# Shaping a nanobody against a WSC domain-containing protein

The target is a WSC domain-containing protein from Psathyrellaceae.

Target sequence: MTIEKCIASCDAAEYKYAGLEFGNCDSVIQEPGAEVEATDCAMTCTGNANQTCGGPSRLNIFDSGRPAPQTVQALEVATGTWNYTGCYTDTAAGRTLSFGINIPGGATVESCTAACTASSAGPFPLSGVENRNECWCGHELGETADLVAHEQCRGVCTADHSQFCGNANRISVYTFTPSAEPPAPVCQSGKVSNFTLVAEYKEPEEGGPTSVNLKVVAVEMASNVVWTILSVCFWPYRC

Starting nanobody, numbered sequentially like the target: QVQLVESGGGLVQPGRSLRLSCAASGYPLSYYYTAWYRQAPGKQRELVASINYEGTTNYADSVKGRFTISRDNGKNTVYLQMNSLKPEDTAVYYCNVGRKLYWGQGTQVTVSS

Backbone model:
């Protein structure tokens, strides 16, 4: 191992830090410890005896200038916000979140929360990233899940080295909070954008008309978008 | 932040009924496992009834046939209908969402003559 090989490996993988300890390369450095004397990092590299590759419990650390990895605290999406809720224990014998999703290339907080939202088994109010690349979803925390210190979930995501994705047997849990209730649809008589409502019909109330079709001439000027919007505008009730 | 507000507790005679309510804000309960737990003085908290996101219910043996858990998604509220109450049902009842995730403050139920 040489300094150049370690730096090239960590930089090619887009890590912030490359560390050398005991002549080994370490790419998953979360934050550097206290700076120490150069003589504490005097162990020679196995690939080049003219280089130093750290020492016992001492790292030579090289900084790529990339931002330090962070816990994603909040992720805003169109329908609401995913908030970091905490770091929890997790084991195969007692899953904290029970529904695993395979994300090719490894999970990030963004891809995992999106997958938990979009899953046909969902939607799930809980998402979790674990072991730097795993995505889990759930409706509850498992019975054996225990809240632990946030520092235990500082495994750098393999798919995005700017963020943390739990750690071995440690899952970073996110909870979904919907946006404030969207405003009720405002049915303006006769107009949606550049379109005019041709007719409005309701399904019959007790004793009302037997049936109606909402016919909306309706909707936006892009041909494919117009078809999709017409399907939505077949809603049988007006406001 | 999820807030849970429990209500409907009180003092009742044996054989009577109570209905507990747990109103949630901030989260749709339809997405969550929800449950009622109870804790009698000097005893550990125990599961009474649960309802999962699919509407599947589960009951402690001591309450089967007497208690009913239900959920009204439109009111974002979970209920515990408690019929044929016994003195042994005396406890503080807690609303729970997400199993270990959120807990209510508790409501006292006392069954005595």
């Amino acid at each position: 191992m040489t300094i150049e090989k370690c730096i090239a490996s960590c930089d090619a993988a887009e890590y912030k830090y490359a560390g050398l300890e005991f002549g080994n390369c370490d790419s998953v450095i979360q934050e550097p410890g206290a700076e120490v004397e150069a003589t504490d990092c005097a162990m020679t590299c196995t690939g080049n005896a003219n280089q130093t590759c750290g020492g016992p419990s001492r790292l030579n650390i090289f900084d790529s200038g990339r931002p330090a990895p962070q816990t994603v605290q909040a992720l805003e999406v169109a329908t609401g916000t995913w908030n970091y809720t905490g770091c929890y224990t997790d084991t195969a014998a007692g899953r904290t979140l029970s529904f695993g999703i395979n994300i090719p290339g490894g999970a990030t907080v963004e891809s995992c929360t999106a997958a938990c939202t979009a899953s046909s088994a969902g939607p799930f109010p809980l998402s979790g990233v674990e072991n730097r690349n795993e995505c889990w979803c759930g409706h509850e925390l498992g019975e054996t899940a225990d809240l632990v210190a946030h520092e235990q979930c500082r495994g750098v995501c393999t798919a995005d080295h700017s963020q943390f994705c739990g750690n071995a047997n440690r899952i970073s849990v996110y909870t979904f909070t919907p946006s404030a209730e969207p405003p009720a649809p405002v049915c303006q008589s006769g107009k949606v954008s550049n379109f005019t409502l041709v007719a409005e019909y309701k399904e019959p109330e007790e004793g009302g008309p037997t049936s109606v079709n909402l016919k909306v001439v309706a909707v936006e000027m892009a041909s494919n978008v117009v078809w999709t919007i017409l399907s939505v505008c077949f809603w049988p009730y007006r406001c | 932040q999820v807030q849970l507000v429990e209500s409907g507790g009180g003092l009742v005679q044996p054989g009577r009924s109570l209905r507990l309510s747990c109103a949630a804000s901030g989260y749709p309960l339809s997405y969550y496992y929800t449950a009622w737990y109870r804790q009698a003085p000097g005893k550990q908290r125990e599961l009474v009834a649960s309802i999962n996101y699919e509407g599947t219910t589960n009951y402690a043996d001591s309450v089967k046939g007497r208690f009913t858990i239900s959920r009204d998604n439109g009111k974002n509220t979970v209920y515990l209908q408690m019929n044929s109450l016994k003195p042994e049902d005396t406890a503080v009842y807690y609303c729970n969402v997400g199993r270990k995730l959120y807990w209510g403050q508790g409501t006292q139920v006392t069954v005595s003559s």

Every structure here, and every gain, loss or tie, is a computational estimate rather than a measurement.

## Trial 1: positions 34 and 100

In the p.Thr34Asn, p.Lys100Pro variant, predicted recognition of the target is far poorer than in the starting nanobody, which remains the working design. The variant cannot be placed reliably on the target.

The binder's Thr34, in CDR1, has no consistent contact. Its Lys100, in CDR3, lies along the target's Leu141, Glu143 and Ala145, hydrogen-bonds to the backbone of the latter two, and forms a salt bridge with Asp146. Proline removes the charged amine and constrains the backbone, making it the likelier cause, though neither replacement is tested alone.

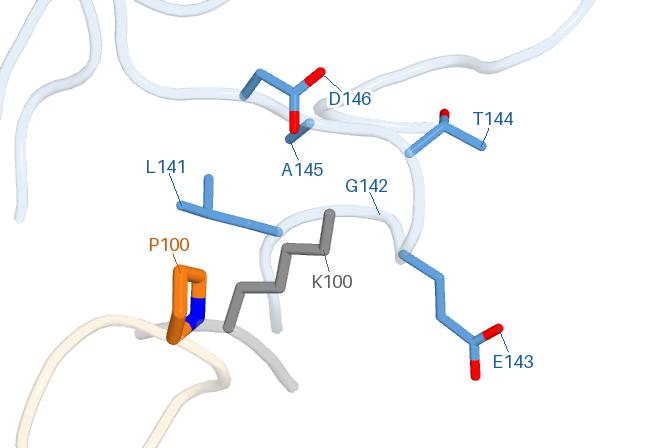
The p.Lys100Pro site beside target residues Leu141 to Asp146, with the old side chain gray, the new one orange and the target blue. These views use one predicted model apiece and draw its polar contacts as dashes; only those that persist from model to model count as bonds in the text.

## Trial 2: positions 31 and 32

Should p.Tyr31Ala and p.Tyr32Phe be made, recognition is expected to continue essentially unaltered. Neither is carried forward.

In CDR1, Ala31 gives up the tyrosine's contact with the target's Pro123, but still meets Pro125 and keeps its backbone hydrogen bond to His139. Phe32 rests against the target's Pro125 and Leu126, as Tyr32 does. The ring at 31 and the hydroxyl at 32 seem dispensable, although opposing effects could be cancelling.

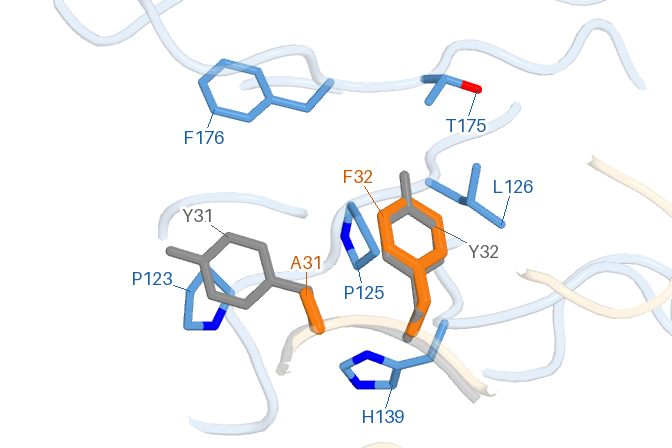
The p.Tyr31Ala and p.Tyr32Phe sites with target residues Pro123, Pro125, Leu126 and His139.

## Trial 3: position 101

With p.Leu101Asn in place, the target is predicted to be engaged far worse than by the working design, which is retained.

Leu101 in CDR3 nestles against the target's Leu126, Leu141 and Thr175, a largely nonpolar patch. The asparagine variant has no dependable modelled arrangement. Asparagine is close to leucine in size, so polarity is the probable problem: an amide buried here would shed water with few hydrogen bonds in return.

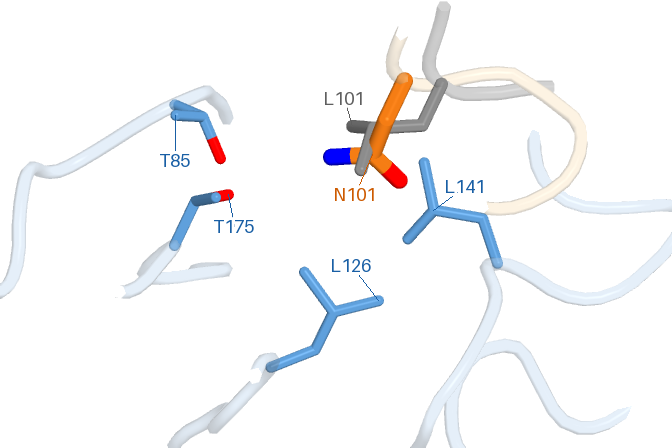
The p.Leu101Asn site with target residues Thr85, Leu126, Leu141 and Thr175.

## Trial 4: positions 98 and 102

In the variant carrying p.Gly98Phe and p.Tyr102Ile, computed recognition is much poorer than in the working design. Both CDR3 replacements are dropped, and the variant's position on the target is uncertain.

The binder's Gly98 forms a main-chain hydrogen bond with the main chain of the target's Leu141, while Tyr102 only grazes the target's Thr175. A phenyl ring may not fit where the backbones approach so closely, but the isoleucine could also contribute.

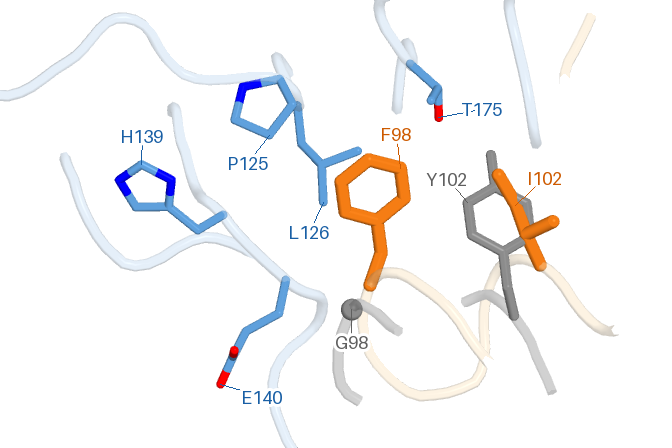
The p.Gly98Phe and p.Tyr102Ile sites with target residues Leu126, His139, Glu140 and Thr175.

## Trial 5: position 31

Should p.Tyr31Leu be made, recognition is predicted to improve. This variant becomes the working design.

Leu31 keeps the contact with the target's Pro125 and the backbone hydrogen bond to His139, but loses Pro123. No contact is gained to explain the result. Perhaps leucine fits against the proline ring more comfortably than tyrosine, while offering more nonpolar surface than alanine.

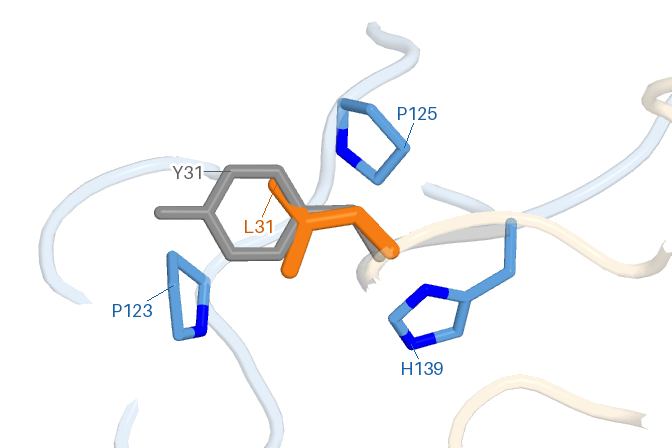
The p.Tyr31Leu site with target residues Pro123, Pro125 and His139.

## Trial 6: position 33

With p.Tyr33Asn in place, the modelled nanobody engages the target better than the working design does. Asn33 is carried forward alongside Leu31.

Both residues at this CDR1 position pair their backbone with that of the target's His139 and touch Glu140. Asparagine adds a hydrogen bond to Glu140. A short amide is a natural donor to a carboxylate, which plausibly accounts for the gain.

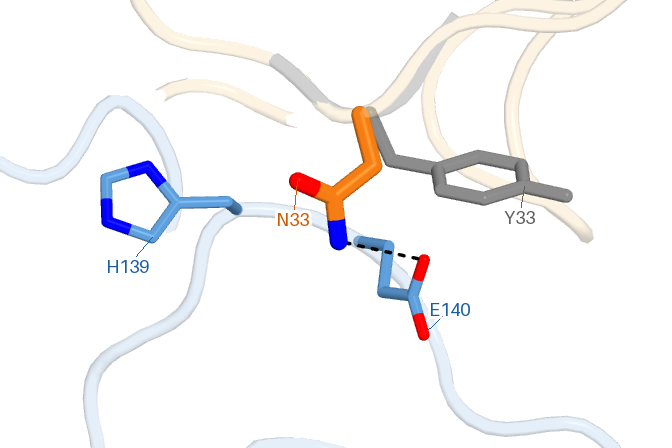
The p.Tyr33Asn site with target residues His139 and Glu140, the old binder overlaid on the new pose.

## Trial 7: positions 27 and 32

In the p.Tyr27Trp, p.Tyr32Phe variant, predicted recognition is improved over the working design. Both CDR1 replacements are adopted.

By this stage the binder's Tyr27 only brushes the target's Phe176 and Pro178, whereas Trp27 settles against Thr175 on the same strand. Phe32 keeps Pro125 and Leu126 and also reaches Thr175. Elsewhere, the binder's Lys100 picks up contact with the target's Ala145, and its Ile51 loses Glu206. The rings may together cover the threonine better, but this trial cannot divide the credit.

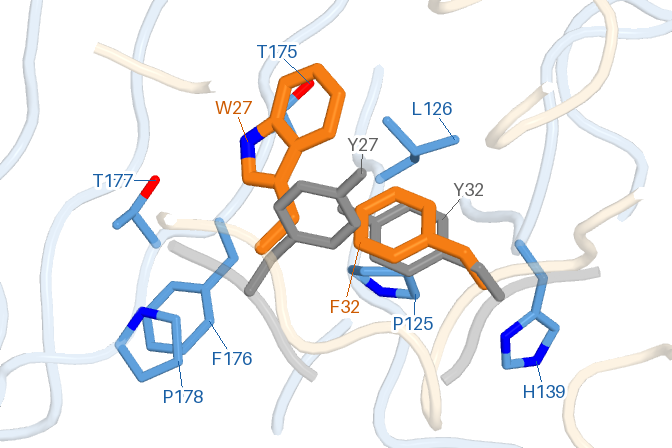
The p.Tyr27Trp and p.Tyr32Phe sites with target residues Pro125, Leu126 and Thr175 to Pro178.

## Trial 8: positions 28 and 100

Should p.Pro28Ile and p.Lys100Arg be made, computed recognition stays about level. The working design is unchanged.

Ile28 in CDR1 touches the target's Pro178, as proline does. Arg100 preserves most of lysine's role, including the salt bridge to the target's Asp146 and a backbone pairing with Leu141 that the working design now has, but loses the hydrogen bond to Glu143's backbone. The binder's Gly26 gains a backbone hydrogen bond to the target's Thr177, and its Ile51 and Arg71 meet Glu206, with no net benefit. Either long, positive side chain appears to suit position 100.

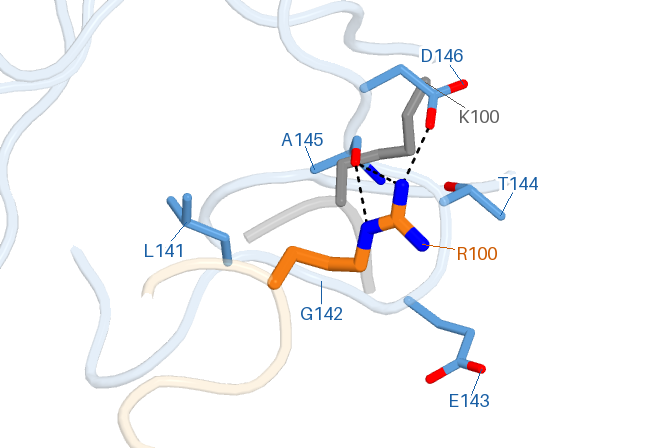
The p.Lys100Arg site beside target residues Leu141 to Asp146.

## Trial 9: positions 33 and 53

With p.Asn33Leu and p.Tyr53Asn in place, the target is expected to be engaged far worse than by the working design. Neither is kept.

Leu33 retains the backbone pairing with the target's His139 and still touches Glu140, but cannot hydrogen-bond to its carboxylate. In CDR2, Asn53 stays against His139 and adds a hydrogen bond to it, at the price of the aromatic ring. The binder's Lys100 loses its backbone pairing with the target's Leu141, while Arg99 gains a bond to that backbone. Either replacement could be responsible for the decline.

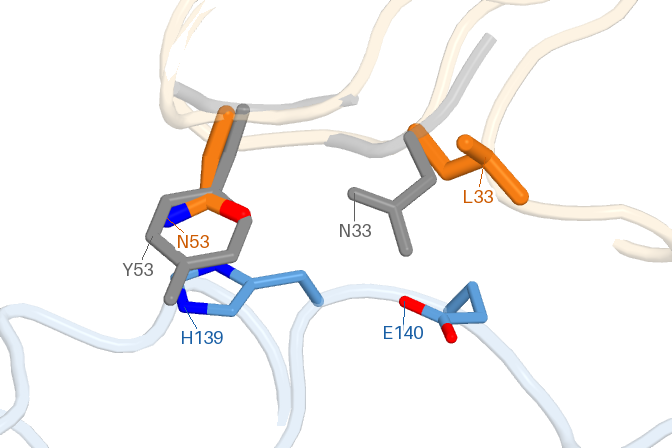
The p.Asn33Leu and p.Tyr53Asn sites with target residues His139 and Glu140.

## Trial 10: positions 32 and 99

In the variant with p.Phe32Tyr and p.Arg99Asn, modelled recognition is poorer than in the working design, which stands.

Tyr32 keeps the target's Pro125 and Leu126 but loses Thr175. In CDR3, Arg99 lies against the target's Glu140 and Glu143 and forms a salt bridge with Glu140. Asn99 still touches Glu140 and bonds to Leu141's backbone, but gives up the salt bridge and Glu143. The binder's Lys100 again loses its backbone pairing. Removing a positive charge beside an acidic loop is a plausible cost, though inseparable here from the change at 32.

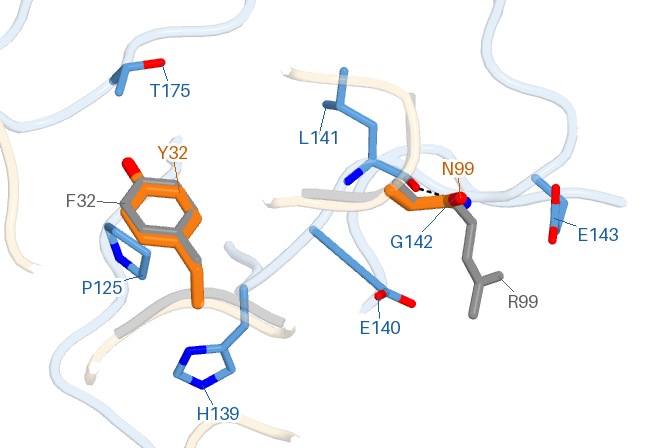
The p.Phe32Tyr and p.Arg99Asn sites with target residues Pro125, Glu140, Leu141, Glu143 and Thr175.

## Trial 11: position 31

Should p.Leu31Tyr be made, recognition is predicted to deteriorate. Leu31 stays.

Tyrosine regains the target's Pro123 and keeps Pro125 and the backbone bond to His139. The contacts alone do not explain the loss, but it agrees with trial 5: leucine is preferred in both backgrounds, even though tyrosine reaches more of the target.

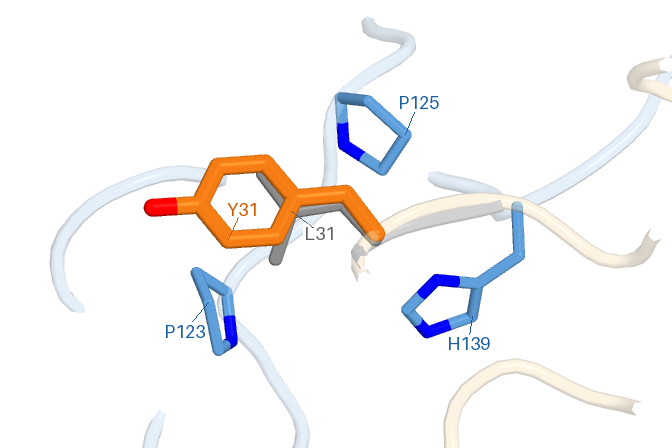
The p.Leu31Tyr site with target residues Pro123, Pro125 and His139, the old binder overlaid on the new pose.

## Trial 12: position 53

With p.Tyr53Asp in place, computed engagement is far worse than for the working design. Tyr53 is retained.

Like asparagine in trial 9, Asp53 touches the target's His139 and hydrogen-bonds to it, and the binder's Lys100 loses its backbone pairing with the target's Leu141. This time the replacement acts alone. The new bond apparently cannot substitute for a broad ring against the histidine, and negative charge near an acidic loop may add to the cost.

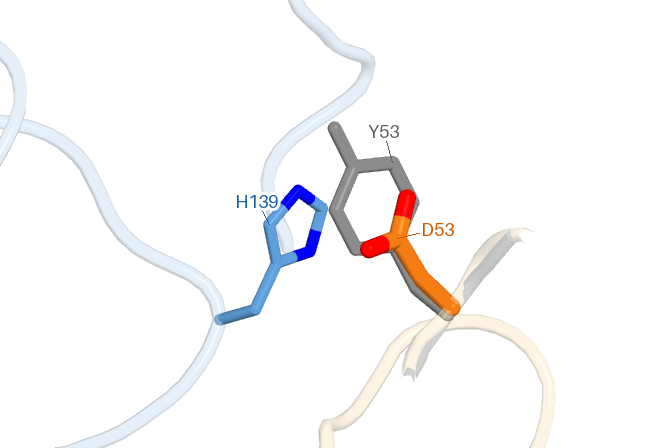
The p.Tyr53Asp site with target residue His139, the old binder overlaid on the new pose.

## Trial 13: positions 26 and 98

In the p.Gly26Ile, p.Gly98Trp variant, predicted recognition is far poorer than in the working design. No trustworthy complex emerges, and both glycines stay.

The binder's Gly26, in CDR1, only skims the target's Thr177 and Pro178, while Gly98 pairs with Leu141's backbone. As in trial 4, a bulky ring at 98 may obstruct that approach. Both trials include another replacement, however, and Gly26 might matter for loop shape.

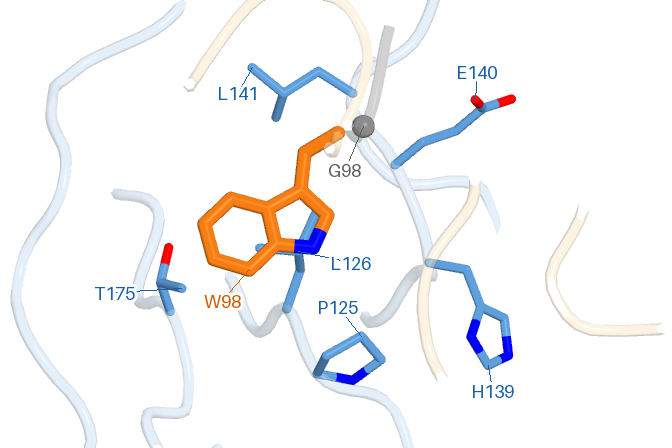
The p.Gly98Trp site with target residues Pro125, Leu126, His139 to Leu141, and Thr175.

## Trial 14: position 53

Should p.Tyr53Arg be made, recognition is expected to deteriorate sharply. The working design keeps its tyrosine.

Tyr53 leans on the target's His139, whereas the arginine variant cannot be positioned with any certainty. Neutral, negative and positive replacements have now all accompanied large losses. Their shared lack of an aromatic ring is a simpler explanation than charge.

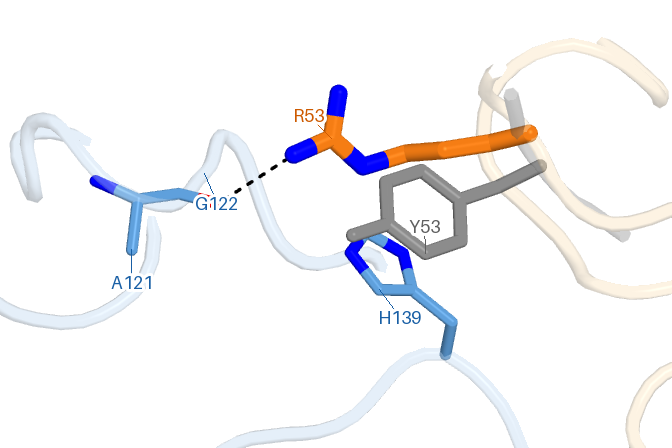
The p.Tyr53Arg site with target residues Ala121, Gly122 and His139.

## Trial 15: position 27

With p.Trp27Tyr in place, the target is predicted to be engaged worse than by the working design. Trp27 stays.

Tyr27 still touches the target's Thr175, but the binder's Phe32 no longer does. This reversal isolates a benefit of tryptophan when Phe32 is present. The larger ring may help seat its neighbour against the target strand.

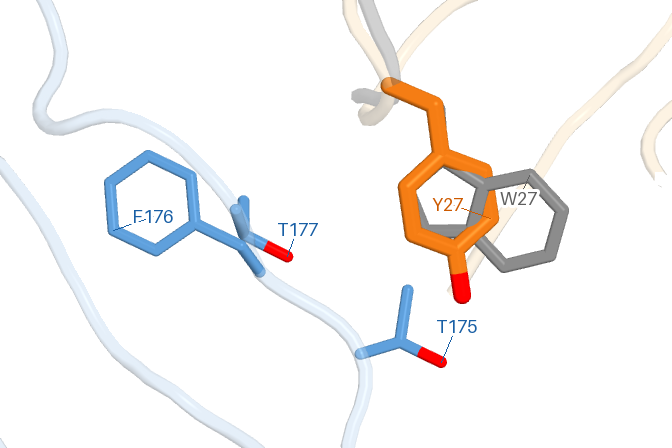
The p.Trp27Tyr site with target residues Thr175, Phe176 and Thr177, the old binder overlaid on the new pose.

## The resulting design

The best design overall carries p.Tyr27Trp, p.Tyr31Leu, p.Tyr32Phe and p.Tyr33Asn, all in CDR1. Its interface is modelled with confidence, and its predicted recognition is far better than the starting nanobody's.

Final sequence: QVQLVESGGGLVQPGRSLRLSCAASGWPLSLFNTAWYRQAPGKQRELVASINYEGTTNYADSVKGRFTISRDNGKNTVYLQMNSLKPEDTAVYYCNVGRKLYWGQGTQVTVSS

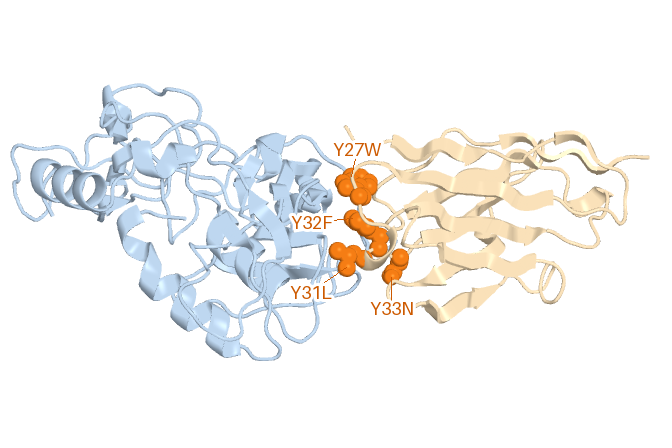
The whole final complex, with the target pale blue, the binder pale orange and the side chains that differ from the start as orange spheres.

## What this target wants from a binder

Over the target's Pro125, Leu126, Leu141 and Thr175, the predictions favor nonpolar binder side chains: tryptophan at 27, leucine at 31 and 101 and, less certainly, phenylalanine at 32. Against the target's His139, they favor keeping the aromatic Tyr53.

Along the target's loop from His139 to Asp146, they favor backbone hydrogen bonds from binder positions 31, 33, 98 and 100, supported by complementary side chains. Asn33 and Arg99 face Glu140, and lysine or arginine at 100 faces Asp146. The evidence for 99 and 100 comes only from paired replacements.

The predictions disfavor a polar amide at 101 and exchanging the ring at 53 for a polar or charged group. Bulky rings at 98 and proline at 100 are probably best avoided too. An added contact is not enough to recommend a replacement, as tyrosine at 31 and aspartate at 53 illustrate.